Client: The target is a bacterial dinitrogenase iron-molybdenum cofactor biosynthesis protein: MIVAIATTGDSLNSACDPRFGRAENFLLIDSETDNIIDTIKNPNVSAGGGAGINTSQMLANRGVNVVIAGAVGPNSFGVLREANIAMYSSAGFSTVKEAYEAFKSGKLQQITNPGGAGRFH

My starting design is a 67-residue minibinder: NEEIERAIAELDRLERNYFALARYFIRKGAAGEFDAESREDFLILYRNFQRDFREALRDLFRAIARQ

The two are predicted to dock like this:
Amino acid sequence: MIVAIATTGDSLNSACDPRFGRAENFLLIDSETDNIIDTIKNPNVSAGGGAGINTSQMLANRGVNVVIAGAVGPNSFGVLREANIAMYSSAGFSTVKEAYEAFKSGKLQQITNPGGAGRFH
Amino acid sequence: NEEIERAIAELDRLERNYFALARYFIRKGAAGEFDAESREDFLILYRNFQRDFREALRDLFRAIARQ
């Protein structure tokens, strides 16, 4: 699977970016080999509107299967779900490496509702 | 020809991804929930697909011309 992790930098030691549509970068990892495939500088960080949809389409076109990020807006959540792209929250984890390892061990909270992690009251 | 096969695969992938994402907005429209933000987001999907598909199609024709 191809896992995209929102980050402020370009390495495993870089901080997670809690944004989705306007995240600075996405680090792409092949979850079968744990190899970094690419780092994408997000062209949508400064978008006037539609950042989430542009980012969703960009990641889908790159063959991404899993997104690790923060809050995902309603339309972005909807389109990612229709494309069978799983969404997880990096909340509580500082670095890309920590979030990725938590994903691999089943410790990340899945985003099941728009607006962030699947927290319930 | 590998170049031609790659070009066809790219067109196919762009189409599949576009329809997958667009399905959300089609369902939203059918449910009577297609607001102004959804209209703008759907237009973004469509314009990006249009641009990318046209570019991929030109790549296919260039690959054919190299035969």
């Amino acid at each position: 699977m191809i896992v995209a992790i929102a980050t402020t930098g370009d390495s495993l030691n870089s901080a997670c970016d809690p944004r989705f549509g306007r995240a600075e970068n996405f680090l792409l990892i092949d979850s079968e080999t744990d190899n970094i495939i690419d780092t994408i500088k997000n062209p949508n960080v400064s978008a006037g509107g539609g950042a989430g949809i542009n980012t969703s389409q960009m990641l889908a076109n790159r063959g991404v299967n899993v997104v690790i990020a923060g809050a995902v807006g309603p339309n972005s959540f909807g389109v990612l779900r229709e494309a069978n792209i799983a969404m997880y929250s990096s909340a509580g984890f500082s670095t890309v490496k920590e979030a990725y390892e938590a994903f691999k061990s089943g410790k990340l909270q899945q985003i099941t509702n728009p607006g962030g992690a699947g927290r319930f009251h | 020809n590998e170049e031609i096969e790659r070009a066809i695969a790219e067109l196919d992938r762009l189409e599949r991804n576009y329809f997958a994402l667009a399905r959300y907005f089609i369902r939203k429209g059918a449910a009577g929930e297609f607001d102004a933000e959804s209209r703008e987001d759907f237009l973004i999907l469509y314009r990006n697909f249009q641009r990318d598909f046209r570019e991929a199609l030109r790549d296919l024709f260039r690959a054919i011309a190299r035969q």

Where do they meet?

Consultant: Two binder helices cover a mostly helical site. The target offers a nonpolar patch of Ile53, Ala60, Val79 and Ala83, alongside polar Asn54, Gln57, Asn61, Asn75 and Glu82. All structures and binding effects here are computed, not measured.

Client: The first step is E37K, on the binder's second helix, where Glu37 only grazes the target's Asn75. What happens?

Consultant: The modelled interface holds level. Lys37 brushes the target's Gly50 and Asn75, probably too lightly for its charge to matter. The starting design remains the current lead.

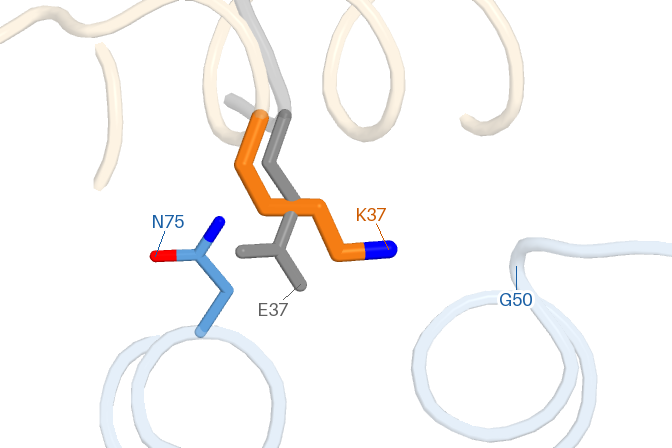
E37K near the target's Gly50 and Asn75, with the old side chain gray, the new one orange and target residues blue. The close-ups each come from a single predicted structure, whose polar contacts are dashed; the text counts only contacts that most of the models share.

Client: What about Y18E with L45F? Tyr18, on the first helix, skims the target's Gln57. Leu45, on the second, rests against Ile53 and Gln57, with a backbone hydrogen bond to the latter.

Consultant: The modelled interaction gets much weaker. Glu18 hydrogen-bonds to Gln57 and Asn61, but Phe45 loses Ile53 and the backbone bond, and two hydrogen bonds elsewhere disappear. Either mutation could be responsible, and neither is kept.

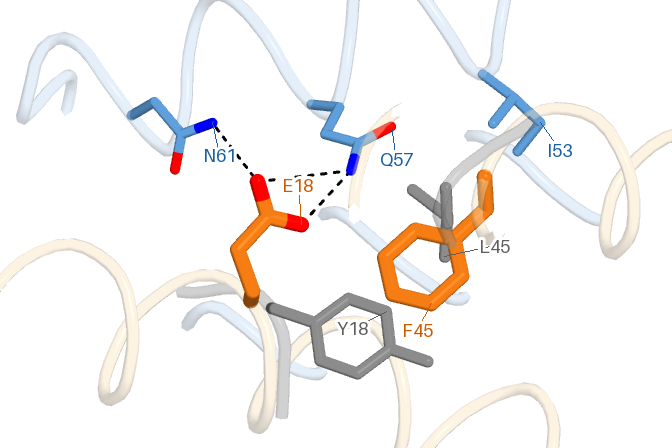
Y18E and L45F beside the target's Ile53, Gln57 and Asn61.

Client: And L21E with Y24P, both on the first helix? Leu21 contacts the target's Gln57 and Val79, while Tyr24 covers Asn75, Gly78 and Val79 and hydrogen-bonds to Asn75.

Consultant: The modelled interface deteriorates sharply, leaving no reliable placement from which to read contacts. A charge against nonpolar surface and a helix-breaking proline are both plausible causes.

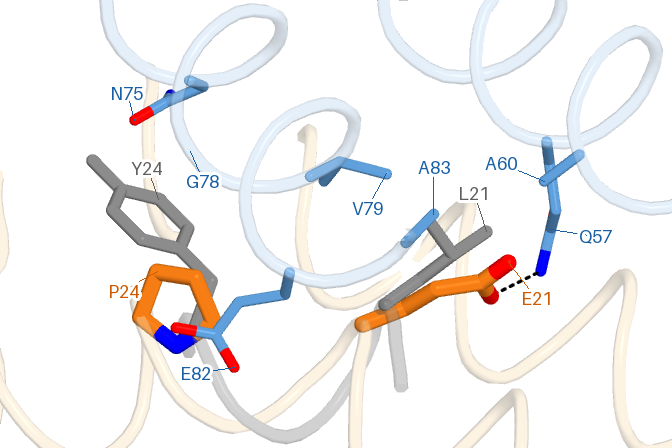
L21E and Y24P with target residues including Gln57, Asn75 and Val79.

Client: Next, N17V and R27K, also on the first helix. Asn17 touches the target's Ala60 and hydrogen-bonds to its backbone and to Asn61. Arg27 forms a salt bridge with Glu82.

Consultant: The modelled interface improves, and this pair becomes the current lead. Val17 lies against Ala60 and Asn61 without those hydrogen bonds, while Lys27 preserves the bridge. Nonpolar packing may suit Ala60 better, though the credit can't be divided between the mutations.

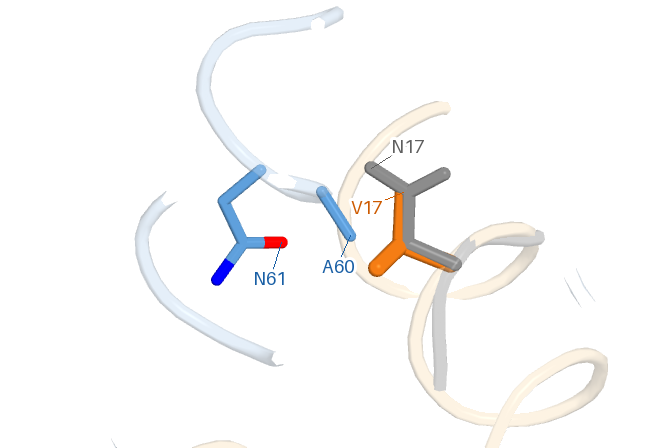
N17V against the target's Ala60 and Asn61.

Client: Suppose L45F comes alone, replacing the leucine that meets the target's Ile53 and Gln57?

Consultant: The result is a far weaker modelled interaction. Phe45 holds Gln57 but not Ile53. The binder's Phe25 also loses Ile53 and Asn75, and its Lys28 loses a hydrogen bond to Asn75. The ring probably crowds the interface and displaces its neighbors.

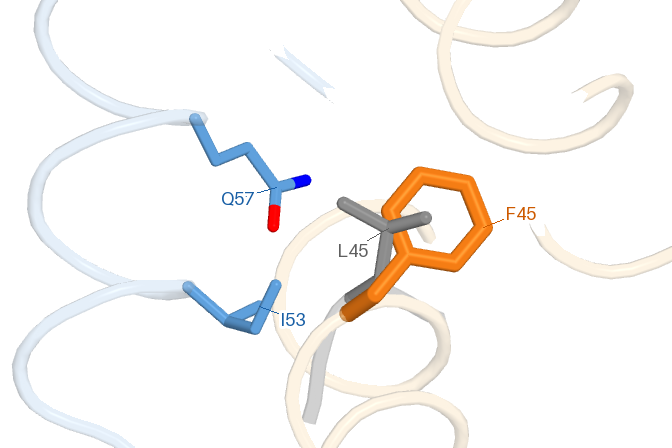
L45F beside the target's Ile53 and Gln57.

Client: How about F49Y? Phe49, on the second helix, makes only glancing contact with the target's Gln57.

Consultant: The modelled interface is essentially unchanged. Tyr49 is just as peripheral, and its hydroxyl finds no target partner, so Phe49 stays.

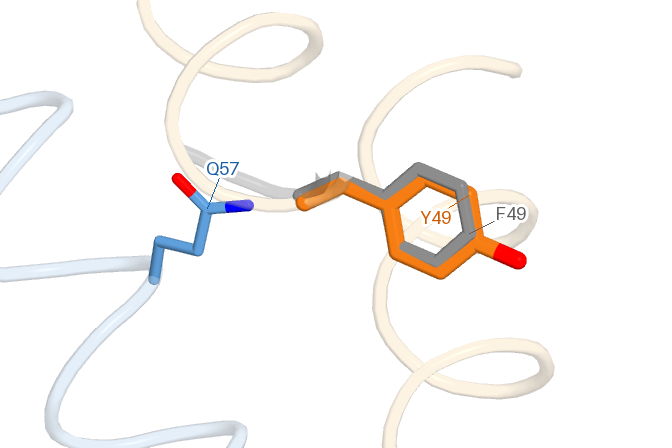
F49Y near the target's Gln57.

Client: What does L45H do to that leucine's spot against the target's Ile53 and Gln57?

Consultant: It makes the modelled interface deteriorate severely. His45 adds a hydrogen bond to Gln57 but gives up Ile53, and the binder's Ala20 comes off Ala83. As with phenylalanine, a rigid ring seems to fit poorly, even one that can hydrogen-bond.

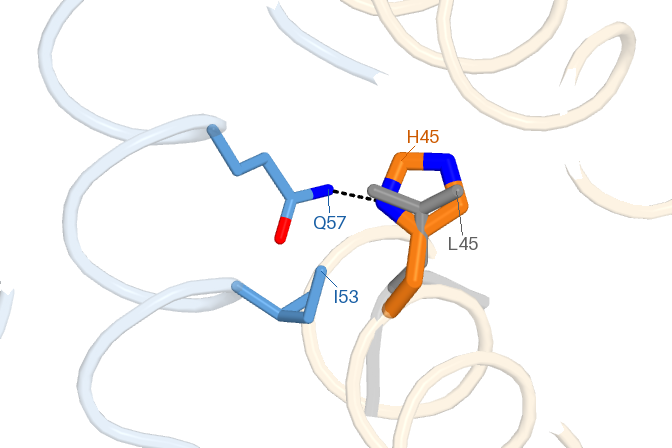
L45H beside the target's Ile53 and Gln57.

Client: Then K27I, where Lys27 lies against the target's Glu82 in a salt bridge?

Consultant: The modelled interaction is about as strong as before. Ile27 hardly reaches Glu82, so this bridge looks dispensable, perhaps because the binder's Arg23 also pairs with that glutamate. The current lead retains Lys27.

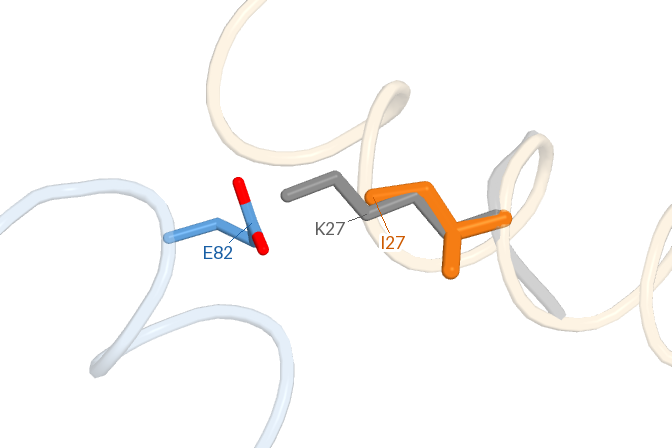
K27I near the target's Glu82.

Client: Take A20P with L21N. Ala20, on the first helix, touches the target's Ala83, and Leu21 now contacts Gln57, Ala60 and Val79.

Consultant: Together they leave the modelled interaction much weaker. Pro20 meets Glu82 and Ala83. Asn21 hydrogen-bonds to Gln57 and keeps Val79 but loses Ala60, while the binder's Phe25 slips off Val79. Proline may distort the helix, asparagine may suit the nonpolar patch poorly, or both.

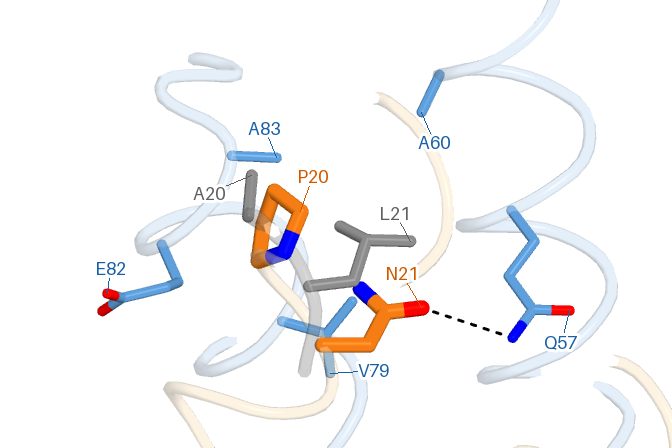
A20P and L21N with the target's Gln57, Ala60, Val79, Glu82 and Ala83.

Client: And A20M by itself, at that contact with the target's Ala83?

Consultant: There is no real shift in the modelled interface. Met20 reaches Glu82 as well as Ala83, so there appears to be room but little to gain. Ala20 stays.

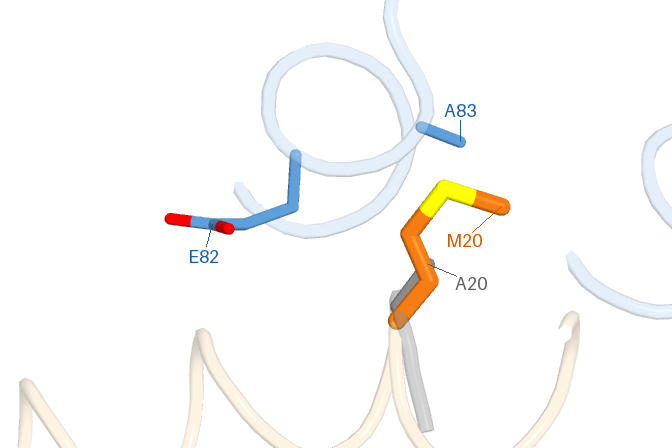
A20M beside the target's Glu82 and Ala83.

Client: What about Y24M? Tyr24 now spans the target's Asn75, Gly78, Val79 and Glu82, and hydrogen-bonds to Asn75.

Consultant: The modelled interaction holds steady. Met24 covers the same residues without the hydrogen bond, although the binder's Ala20 loses Ala83. Coverage may matter more here than the hydroxyl. The current lead keeps its tyrosine.

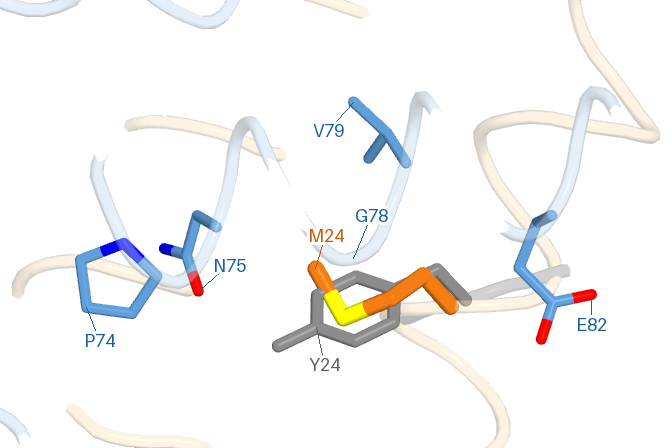
Y24M over the target's Pro74, Asn75, Gly78, Val79 and Glu82.

Client: With L45A, the leucine touching the target's Ile53 and Gln57 shrinks to alanine. How does that fare?

Consultant: The modelled interface stays comparable, so Leu45 remains. Ala45 has only the backbone hydrogen bond to Gln57. Since losing Ile53 is tolerated here, the rings probably suffer from their bulk and shape more than from that missing contact.

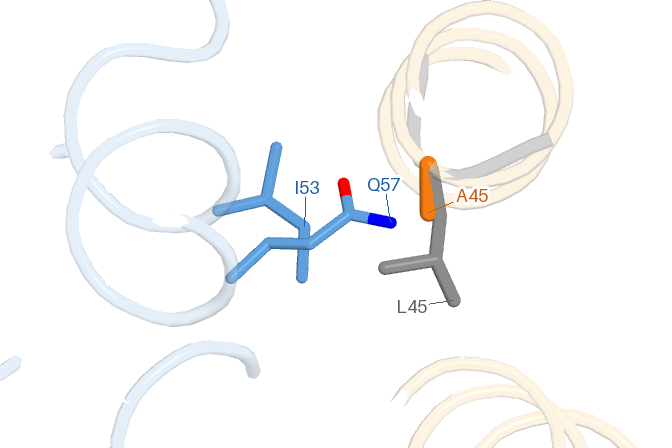
L45A near the target's Ile53 and Gln57.

Client: Now F25H and N48H. Phe25, on the first helix, sits against the target's Ile53, Asn75 and Val79. Asn48, on the second, hydrogen-bonds to Asn54 and Gln57.

Consultant: The modelled interaction gets weaker. His25 only skims Asn75 and Val79, and His48 keeps the bond to Asn54 but merely leans on Gln57. The binder's Lys28, Ser38 and Asp41 all lose hydrogen bonds to Asn75. New bonds to Gln57 and Asn61 elsewhere apparently don't compensate, though neither mutation can be singled out.

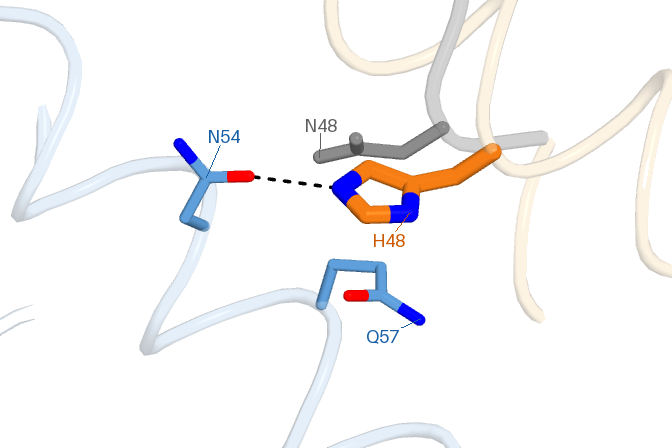
N48H beside the target's Asn54 and Gln57.

Client: What if R13T accompanies F25L? Arg13, on the first helix, touches the target's Asn61 and hydrogen-bonds to its backbone. Phe25 again starts against Ile53, Asn75 and Val79.

Consultant: Little changes in modelled interaction strength, and the pair isn't carried forward. Thr13 still touches Asn61, Leu25 just grazes Asn75 and Val79, and the binder's Tyr24 loses Asn75. The contacts don't explain why these losses cost so little.

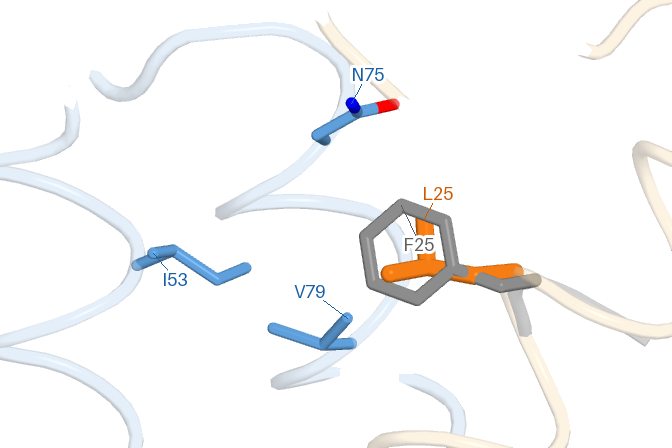
F25L near the target's Ile53, Asn75 and Val79.

Client: And L21F, where the leucine contacts the target's Gln57, Ala60 and Val79?

Consultant: The modelled interaction gets stronger, making this the current lead. Phe21 keeps those partners and adds Ile53, Ser56 and Ala83, while the binder's Leu45 leaves Ile53. The broad ring probably fills the largely nonpolar space between the target's helices more completely.

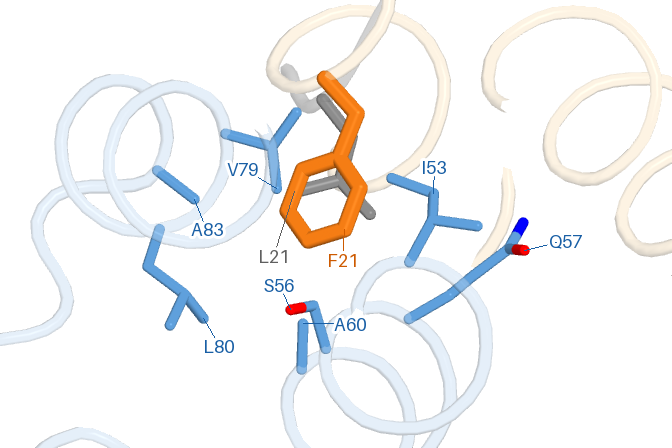
L21F among the target's Ile53, Ser56, Gln57, Ala60, Val79, Leu80 and Ala83.

Client: Beside it, Ala20 still touches the target's Ala83. What does A20L do?

Consultant: The modelled interface comes out much the same. Leu20 meets Ala83, and the binder's Phe21 loses Ile53. As with methionine, extra size seems to offer nothing, so Ala20 stays.

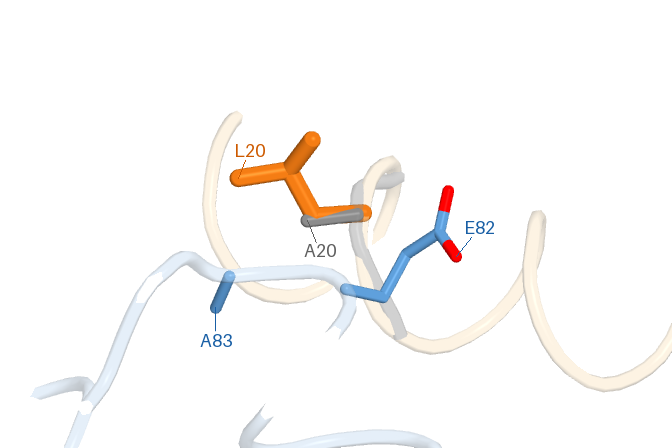
A20L near the target's Glu82 and Ala83.

Client: How about L14I? Leu14, on the first helix, rests on the target's Asn61.

Consultant: It leaves the modelled interaction roughly level and isn't adopted. Ile14 makes only faint contact, while the binder's Asp52 gains a hydrogen bond to Asn61, possibly offsetting the loss.

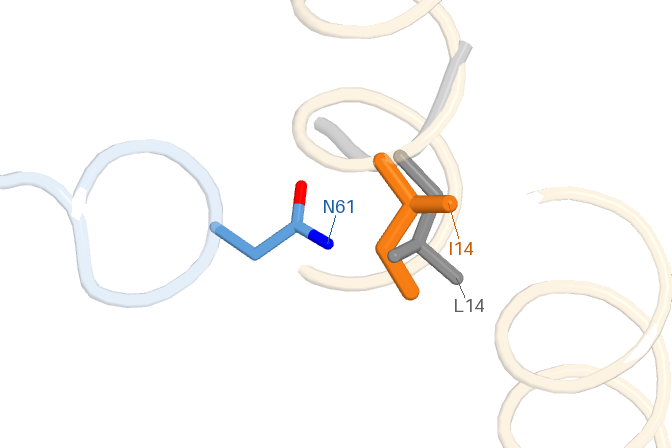
L14I near the target's Asn61.

Client: Which design is best overall?

Consultant: The one carrying N17V, R27K and L21F. Its modelled interface is confidently predicted and greatly improved over the start: NEEIERAIAELDRLERVYFAFARYFIKKGAAGEFDAESREDFLILYRNFQRDFREALRDLFRAIARQ

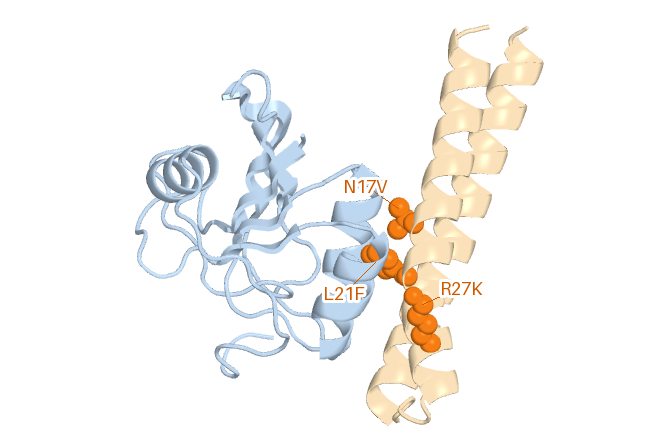
The final complex, with the target pale blue, the binder pale orange and side chains that differ from the start as orange spheres.

Client: So what does this target want from a binder?

Consultant: The predictions favor a nonpolar center, with an aromatic ring at binder position 21 spanning the target's Ile53, Ala60, Val79 and Ala83. Sizeable hydrophobic side chains suit 24 and 25, and valine at 17, tested only alongside Lys27, covers Ala60. Around that center, the favored design has Lys28, Ser38 and Asp41 hydrogen-bonding to the target's Asn75, Asn48 to Asn54 and Gln57, and Arg23 pairing with Glu82. Binder positions 14, 20, 27, 37 and 49 tolerate some variation.

At 45, the predictions favor leucine or alanine and argue against rings. They also suggest avoiding prolines in the first helix, polar residues at 21, and histidines at 25 and 48, though those appear only in paired mutations. An added hydrogen bond to the target's Gln57 is no guarantee of stronger predicted binding.